The site on this target, a Tudor domain-containing protein from Ciona intestinalis, mixes hydrophobic side chains on strands and loops with charged and polar groups. A binder has to cover the greasy surface closely without leaving those polar groups buried and unpaired. The starting design is a 77-residue minibinder that presents two helices and the loop between them. Every structure and outcome here is a computed prediction, and none is a laboratory measurement.

Target sequence: MSHETLEADTCAIVRVIMLLKDRDFYAHVIKKSTTNFTQDFSLVPEKLLELTKDMKTYYSKNRRMFGPVAPTCGEMFVVIHELTFCRVAVLQLSSFTSIRVKVYLVDYGTTLWLNTDKLLPMVEAFIHLPAQAVHCTNIFEHSIIKKVANMETYAVRVWESLPVVDSPVPLTLLFKISN

Starting binder: MKKITKKEEEKNEEKMKIIESMIDALPPFVNIKDPIIREKAIEAIDEIEEEIEEVKGDEKVKKRLKRKLEMVKKQVN

The predicted pose of the binder on its target:
């Protein structure tokens, strides 16, 4: 599965979804200057919301639980977390029991331990959307925007990433959009 | 005569580069279709103008930044 990207030297609108250590955070990309600043505008992650609705419809119609699975690291599933259908990737199997797995919610950045009986089978239709949680870092703290706040929406400028695998996307915050 | 330390001068130059980067990034937002975002971008112009007035450093650079910001202001209507 691919992940959502931000291109260097472009602008974007992002919503912070989880604060991390230091200046890092996960965000959803709402709009990109390369694609949709000139179109009708929504301040919500429309594609993720549509995917979530489609998953709810699909798994509601297919109420049968499959029996226990033996998941492997890197395998993808769907889970219900906080009343929401979420795509997950298996990070780790418990060394103490075969019924516990550690998963990463690819669209939210959350990591959880779950029983394997909570895993719903993935279908091809739900893997086309890139992983929506983008790992970002705020490279400048300045007096105009004091600090990144969770669940706030910002206009940002995207900077060039280090040529290191999995490095966070470096951003400068320009202004806050949400109150 | 007051002299700016080498470290203080480097901080002022970094701040001016940040301000210039912000000004250069504003045009897409002041032209964006969404009026709420456009209004916030316009408010950011005023905040950036204050930062330019308060930053210490090369007056030639401050003049250039002010001119760039005025060009952005002209795009807002």
């Amino acid at each position: 599965m691919s992940h959502e990207t931000l291109e260097a030297d472009t602008c974007a609108i992002v919503r912070v979804i989880m604060l991390l250590k230091d200046r890092d955070f996960y965000a959803h990309v709402i709009k990109k200057s390369t694609t949709n600043f000139t179109q009708d505008f929504s301040l919500v992650p429309e594609k993720l919301l549509e995917l979530t609705k489609d998953m709810k419809t699909y798994y509601s119609k297919n109420r049968r639980m499959f029996g226990p699975v033996a998941p492997t690291c890197g395998e993808m599933f769907v889970v219900i977390h906080e009343l929401t259908f979420c795509r997950v990737a298996v990070l780790q199997l418990s060394s103490f029991t075969s019924i516990r797995v550690k998963v990463y919610l690819v669209d939210y950045g959350t990591t959880l331990w779950l029983n394997t009986d909570k895993l719903l089978p993935m279908v091809e239709a739900f893997i086309h959307l890139p992983a929506q949680a983008v790992h970002c870092t705020n490279i400048f703290e300045h007096s105009i925007i004091k600090k990144v706040a969770n669940m706030e929406t910002y206009a940002v400028r995207v900077w060039e990433s280090l040529p290191v695998v999995d490095s966070p996307v470096p951003l400068t915050l320009l202004f806050k959009i949400s109150n | 005569m007051k002299k700016i330390t080498k470290k203080e001068e480097e901080k002022n130059e970094e701040k001016m580069k940040i301000i210039e980067s912000m000004i250069d990034a504003l045009p897409p937002f002041v032209n964006i279709k969404d009026p709420i975002i456009r209004e916030k971008a316009i408010e950011a112009i005023d905040e950036i103008e204050e930062e330019i007035e308060e930053v210490k450093g090369d007056e030639k650079v401050k003049k250039r930044l002010k001119r760039k910001l005025e060009m952005v202001k002209k795009q807002v209507n």

Each round is compared with the parent sequence, meaning the best design up to that point.

Round 1 makes Ile18Pro + Met22Leu in the first helix, and predicted binding is essentially unchanged. Position 18 moves from target Phe140 to His142, while position 22 keeps target Leu174 and trades His142 for Ile144. Binder Ser21 loses its hydrogen bonds to target Arg157 and its packing on Trp159. Proline tends to disturb a helix, so the tolerance is surprising, and the contacts do not explain it. The parent stays.

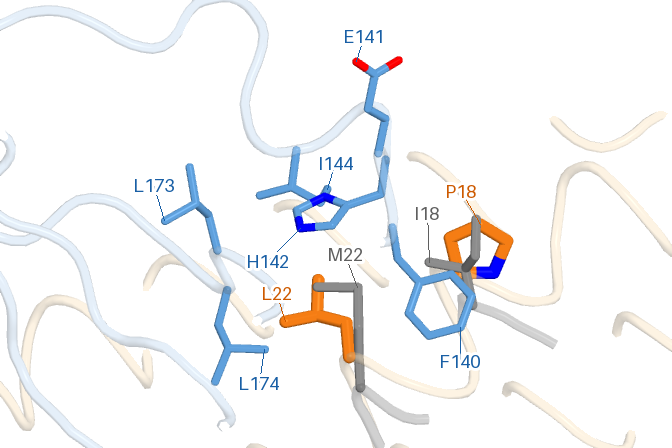
Ile18Pro + Met22Leu near target Phe140, His142, Ile144 and Leu174, with old side chains gray, new ones orange and target residues blue. Here and below, any dashes link polar atoms that lie close in one sampled model; the description keeps to bonds found in a majority of the models.

Round 2, Ser21Ala + Phe29Met, scores far below the parent, and the binder cannot be placed reliably. In the parent, Ser21 hydrogen-bonds to target Arg157, and Phe29 sits among target Cys11, Ile13, Phe37, Ala155, Leu174 and Phe175. Alanine has no hydroxyl, and methionine replaces a flat, rigid ring with a flexible chain. Since round 1 tolerates losing the Ser21 bonds, the ring is the likelier loss, though the swaps are not separated.

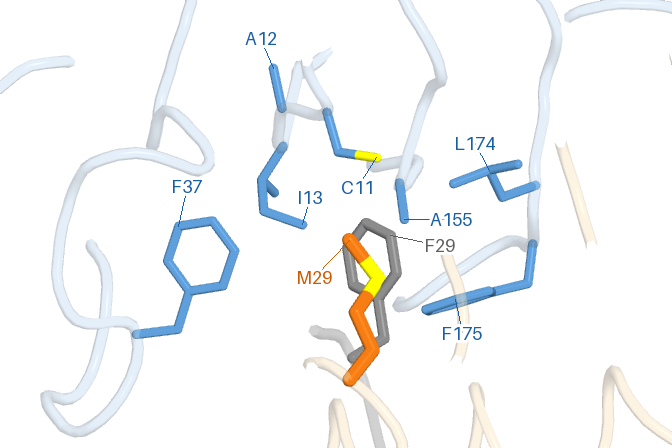
Phe29Met among target Cys11, Ile13, Phe37, Ala155, Leu174 and Phe175.

With Leu26Arg + Glu51Asp in round 3, the design ranks far worse and has no dependable pose. Leu26 lies against target Phe175 in the parent, where arginine would bring a charge to an aromatic surface. Glu51, in the second helix, hydrogen-bonds to target Ser143 and touches Ile144, which the shorter aspartate may not reach. Either swap could be responsible, and neither is kept.

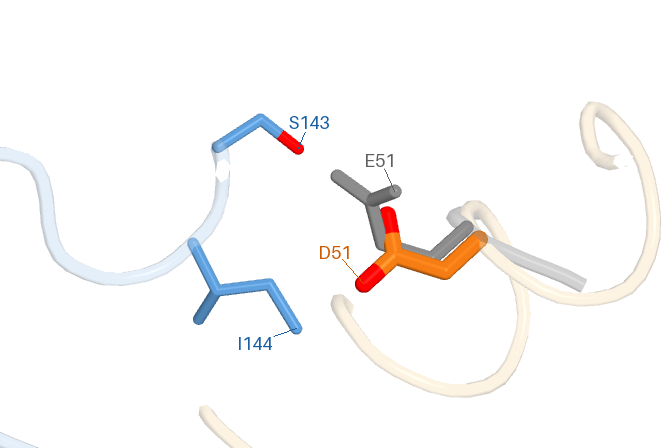
Glu51Asp beside target Ser143 and Ile144, with the variant laid onto the parent's pose.

Round 4 tries Lys17Arg alone, and predicted binding is improved. The lysine has no consistent partner, whereas the arginine rests on target Trp159 and forms a salt bridge with Glu160. Its flat guanidinium group plausibly suits a spot with an aromatic ring next to a carboxylate. Binder Ile18 also gains target Trp159 and Met22 gains Phe140, although some packing on target Ile13 and Phe37 goes. This becomes the parent sequence.

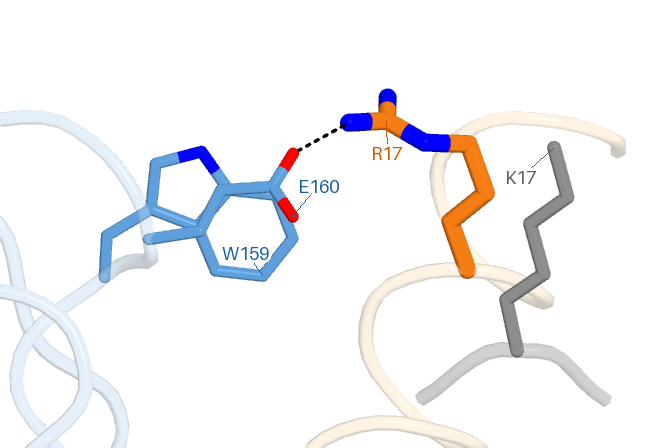
Lys17Arg with target Trp159 and Glu160.

In round 5, Phe29Leu + Ile48Met, the modelled interface deteriorates sharply. Leu29 retains most of the ring's neighbours but loses target Leu174. Met48 only grazes target Ile144 and Leu174, where the isoleucine has no steady contact, and the salt bridge from binder Arg17 disappears. Leucine may underfill the pocket, though the methionine could share the blame. Both are dropped.

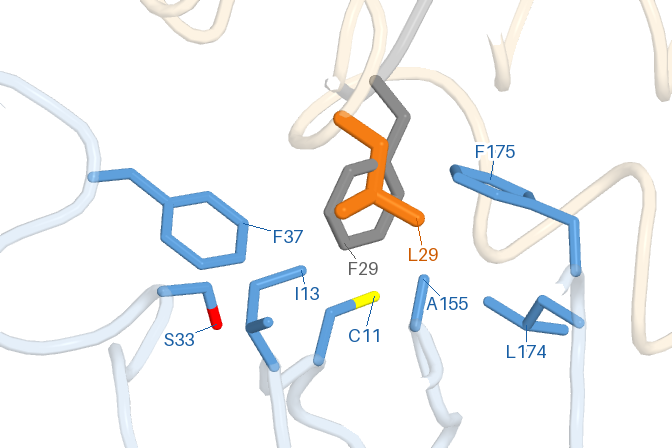
Phe29Leu among target Cys11, Phe37, Ala155, Leu174 and Phe175.

Round 6 brings Glu14Tyr + Lys15Asn, which scores above the parent. Glu14 has no regular contact, but Tyr14 packs against target Trp159, and Asn15 touches target Phe140 as the lysine does. In the second helix, Glu47 gains a salt bridge to target Lys146, and Glu54 replaces Glu51 against target Ile144. The new aromatic contact is an attractive explanation, but the tyrosine is never tested alone. Both swaps join Arg17 in the parent sequence.

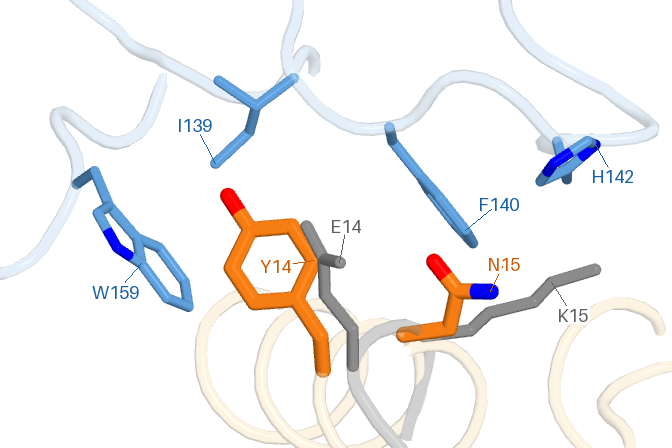
Glu14Tyr + Lys15Asn near target Phe140 and Trp159.

Asp34Leu + Ala41Val, in round 7, ranks far worse, with no trustworthy placement of the binder. The parent's loop residue Asp34 only brushes target Phe41, while Ala41 in the second helix sits directly on target Phe175. A branched valine may be too bulky for so close an approach, although an effect of leucine on the loop cannot be excluded. The pair is discarded.

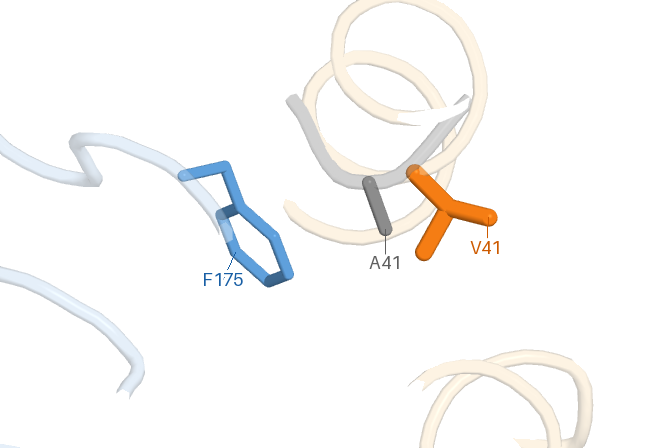
Ala41Val beside target Phe175, with the variant laid onto the parent's pose.

Round 8 tests Glu51Leu, and predicted binding is about the same. The glutamate hydrogen-bonds to target Ser143 and the backbone of Ile144 and Ile145, besides packing on Phe140. Leucine gives up those bonds and lies against target Phe140, His142 and Ile144, while binder Glu47 loses its salt bridge. Hydrophobic packing appears able to stand in for polar contacts here. The parent keeps Glu51.

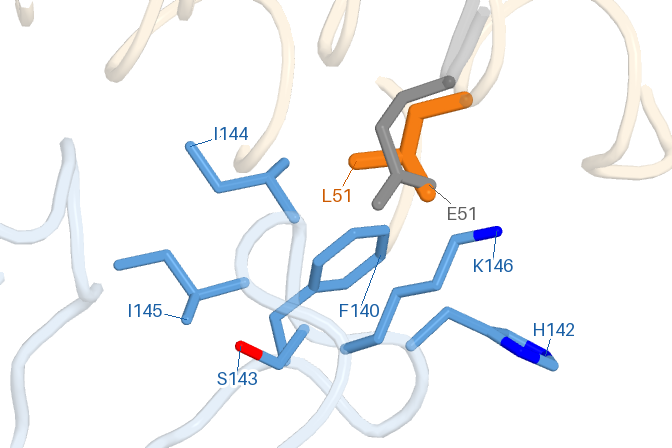
Glu51Leu beside target Phe140 and the loop from His142 to Lys146.

Glu47Asp in round 9 scores level with the parent. The shorter acid touches target Ile144 in place of Ile145 and no longer pairs with Lys146, and binder Glu51 loses its bonds to target Ser143 and the Ile145 backbone. This polar network seems to contribute little on balance. The swap is not adopted.

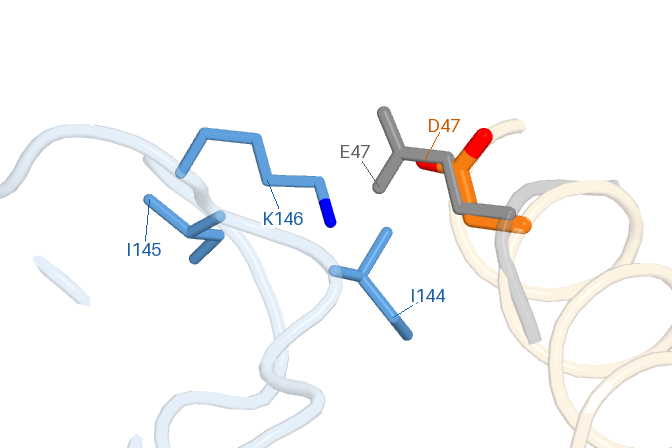
Glu47Asp near target Ile144, Ile145 and Lys146.

For round 10, Ile18Phe + Ile36Met, predicted binding is greatly reduced. Ile18 fits among target Ile139, Phe140 and Trp159, whereas Phe18 contacts Phe140, His142 and Thr172 in a shifted pose. Binder Tyr14 and Arg17 both come off target Trp159. Position 36 goes from a faint touch on target Ile177 to packing on Leu43. The larger ring at 18 may displace the first helix, but its effect is not isolated. Neither swap is retained.

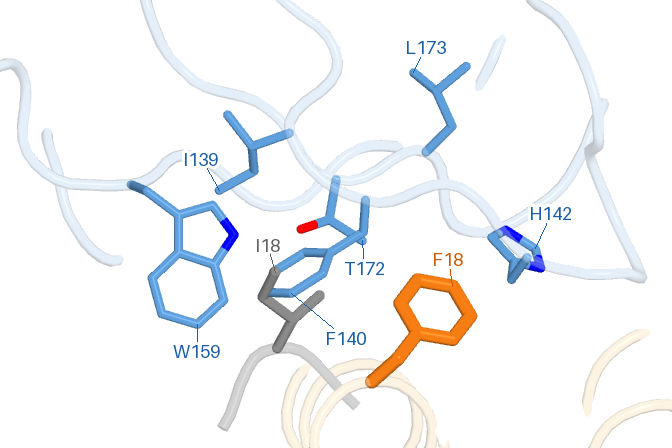
Ile18Phe among target Ile139, Phe140, His142, Trp159 and Thr172.

Round 11 puts Ile32Ser in the binder's loop, and the ranking holds steady. Packing on target Phe41 gives way to a hydrogen bond with the backbone of target Phe37, and binder Ser21 loses its backbone bond to target Arg157. The loop position apparently accepts either a greasy or a small polar side chain. The parent is unchanged.

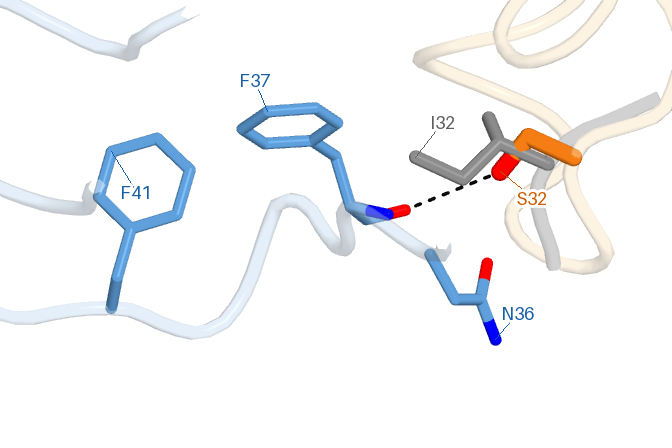
Ile32Ser near target Phe37 and Phe41.

Round 12, Arg17Gln + Phe29Tyr, ranks worse. Gln17 hardly reaches target Trp159 and has no charge to pair with Glu160. Tyr29 keeps the phenylalanine's packing and adds hydrogen bonds to the backbone of target Ala12 and Val156. Given round 4, losing the arginine is a likely cause, so the tyrosine's own effect remains open. Both are set aside.

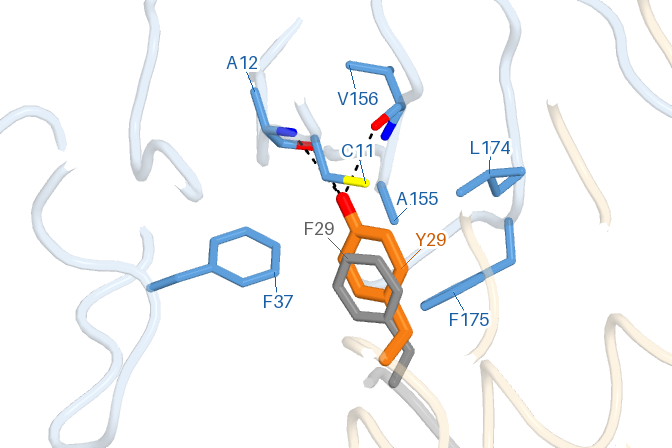
Phe29Tyr with target Ala12, Phe37, Val156, Leu174 and Phe175.

Glu50Leu + Glu51His in round 13 leaves predicted binding much as it is. Leu50 loses the glutamate's contact with target Ile145, and His51 packs on target Phe140 and Ile144 without the former hydrogen bonds. Binder Val55 picks up target His142, while the Glu47 salt bridge goes. This part of the second helix again seems adaptable, and the parent stands.

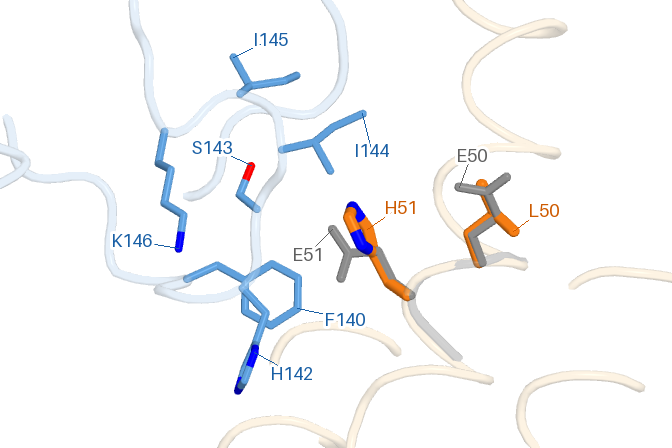
Glu50Leu + Glu51His near target Phe140, Ile144 and Ile145.

Round 14 combines Ile18Trp + Asp34Met and scores below the parent. Trp18 leaves target Ile139 and Trp159 for His142 and Ile144, keeping Phe140 and hydrogen-bonding to His142. Met34 packs on target Asp40, Phe41 and Leu43, far beyond the aspartate's light touch. As in round 10, however, the pose shifts and binder Tyr14 and Arg17 lose target Trp159, which suggests that a large ring at 18 is the shared cause. The swaps are not kept.

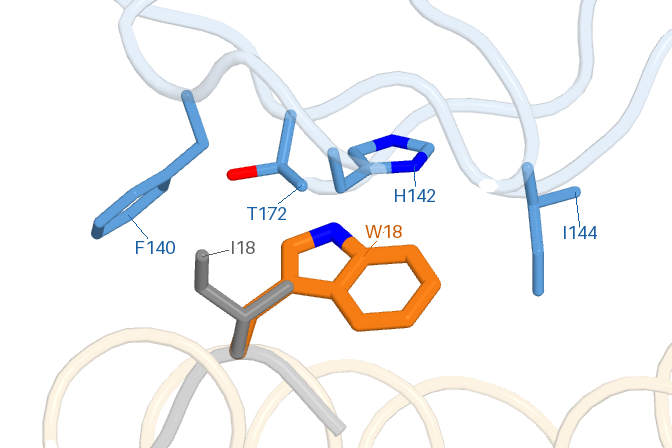
Ile18Trp near target Phe140, His142, Ile144 and Thr172, with the old binder laid onto the new pose.

With Glu50Val in round 15, the design ranks about even with the parent. Valine touches target Ile144 where glutamate touches Ile145, and the other contacts persist. The charge at 50 appears dispensable, but removing it brings no advantage, so the parent remains.

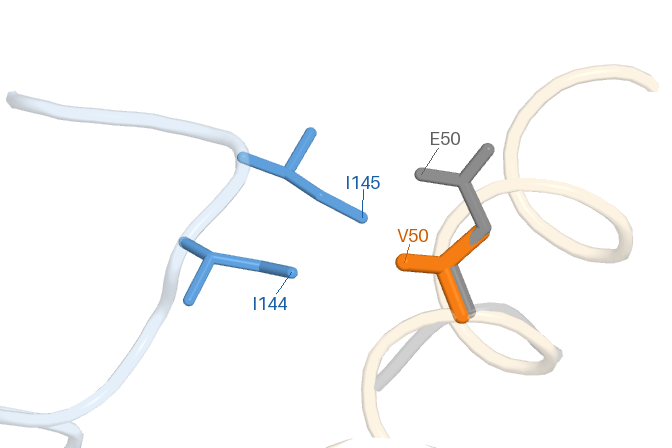
Glu50Val beside target Ile144 and Ile145.

In round 16, Arg17His + Asp24Pro, the modelled interface deteriorates. His17 holds neither target Trp159 nor Glu160, and Pro24 skims target Arg157 just as the aspartate does. The pose shifts, taking binder Tyr14 off target Trp159 and Asn15 off Phe140. Histidine is shorter than arginine and mostly neutral, and proline may distort the helix, so both could contribute. Neither is carried forward.

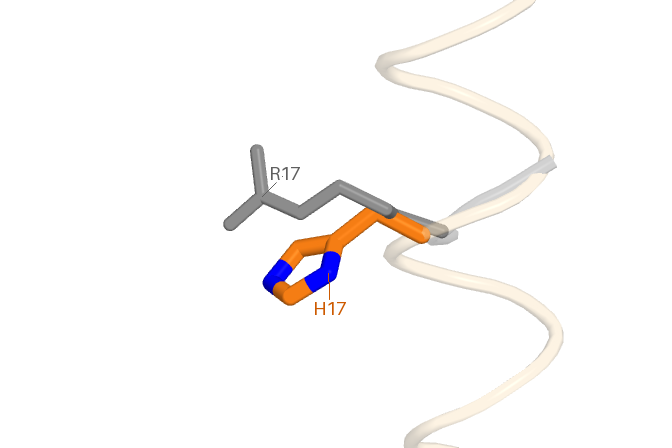
Arg17His, with the old binder laid onto the new pose and no target residue close enough to be drawn.

Round 17 makes Asp34Asn, and predicted binding is effectively unchanged. Both side chains only graze target Phe41, and binder Glu54 loses target Ile144. The loop does not seem to need a negative charge here, and the parent is retained.

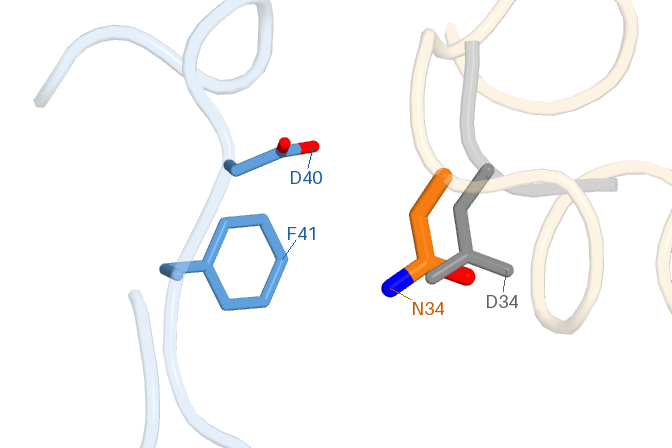
Asp34Asn near target Asp40 and Phe41.

The best design overall is that of round 6, carrying Glu14Tyr + Lys15Asn + Lys17Arg. It ranks far better than the start, and its interface is predicted with confidence.

Final binder: MKKITKKEEEKNEYNMRIIESMIDALPPFVNIKDPIIREKAIEAIDEIEEEIEEVKGDEKVKKRLKRKLEMVKKQVN

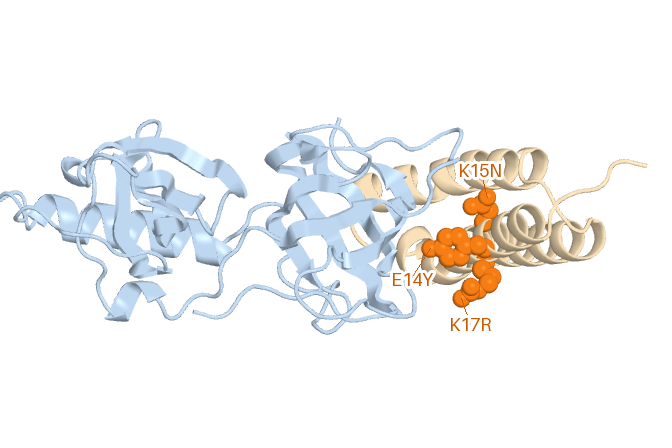
The final complex, with the target pale blue, the binder pale orange and the side chains that differ from the start as orange spheres.

The predictions favor a first helix that covers target Trp159 and Phe140. The clearest preference is arginine at binder position 17, which meets both Trp159 and Glu160. Tyr14 and Asn15 are favored as a pair, and isoleucine suits position 18, where variants with large rings shift the pose and rank worse.

Binder Met22 and Ala25 cover target Leu174, and Phe29 fills the pocket lined by target Cys11, Phe37, Ala155, Leu174 and Phe175. Target Phe175 also supports binder Ile37, Lys40, Ala41 and Ala44. The models favor keeping a ring at 29, leucine at 26 and a small residue at 41, with the caution that all this evidence comes from paired swaps.

Binder positions 32, 47, 50 and 51 are more permissive, as is 34 toward asparagine, though none of the swaps tried there improves predicted binding. The changes to avoid, as the predictions have it, are removing Arg17, adding bulk at 18 or 41, putting an aliphatic side chain at 29, and placing a charge at 26.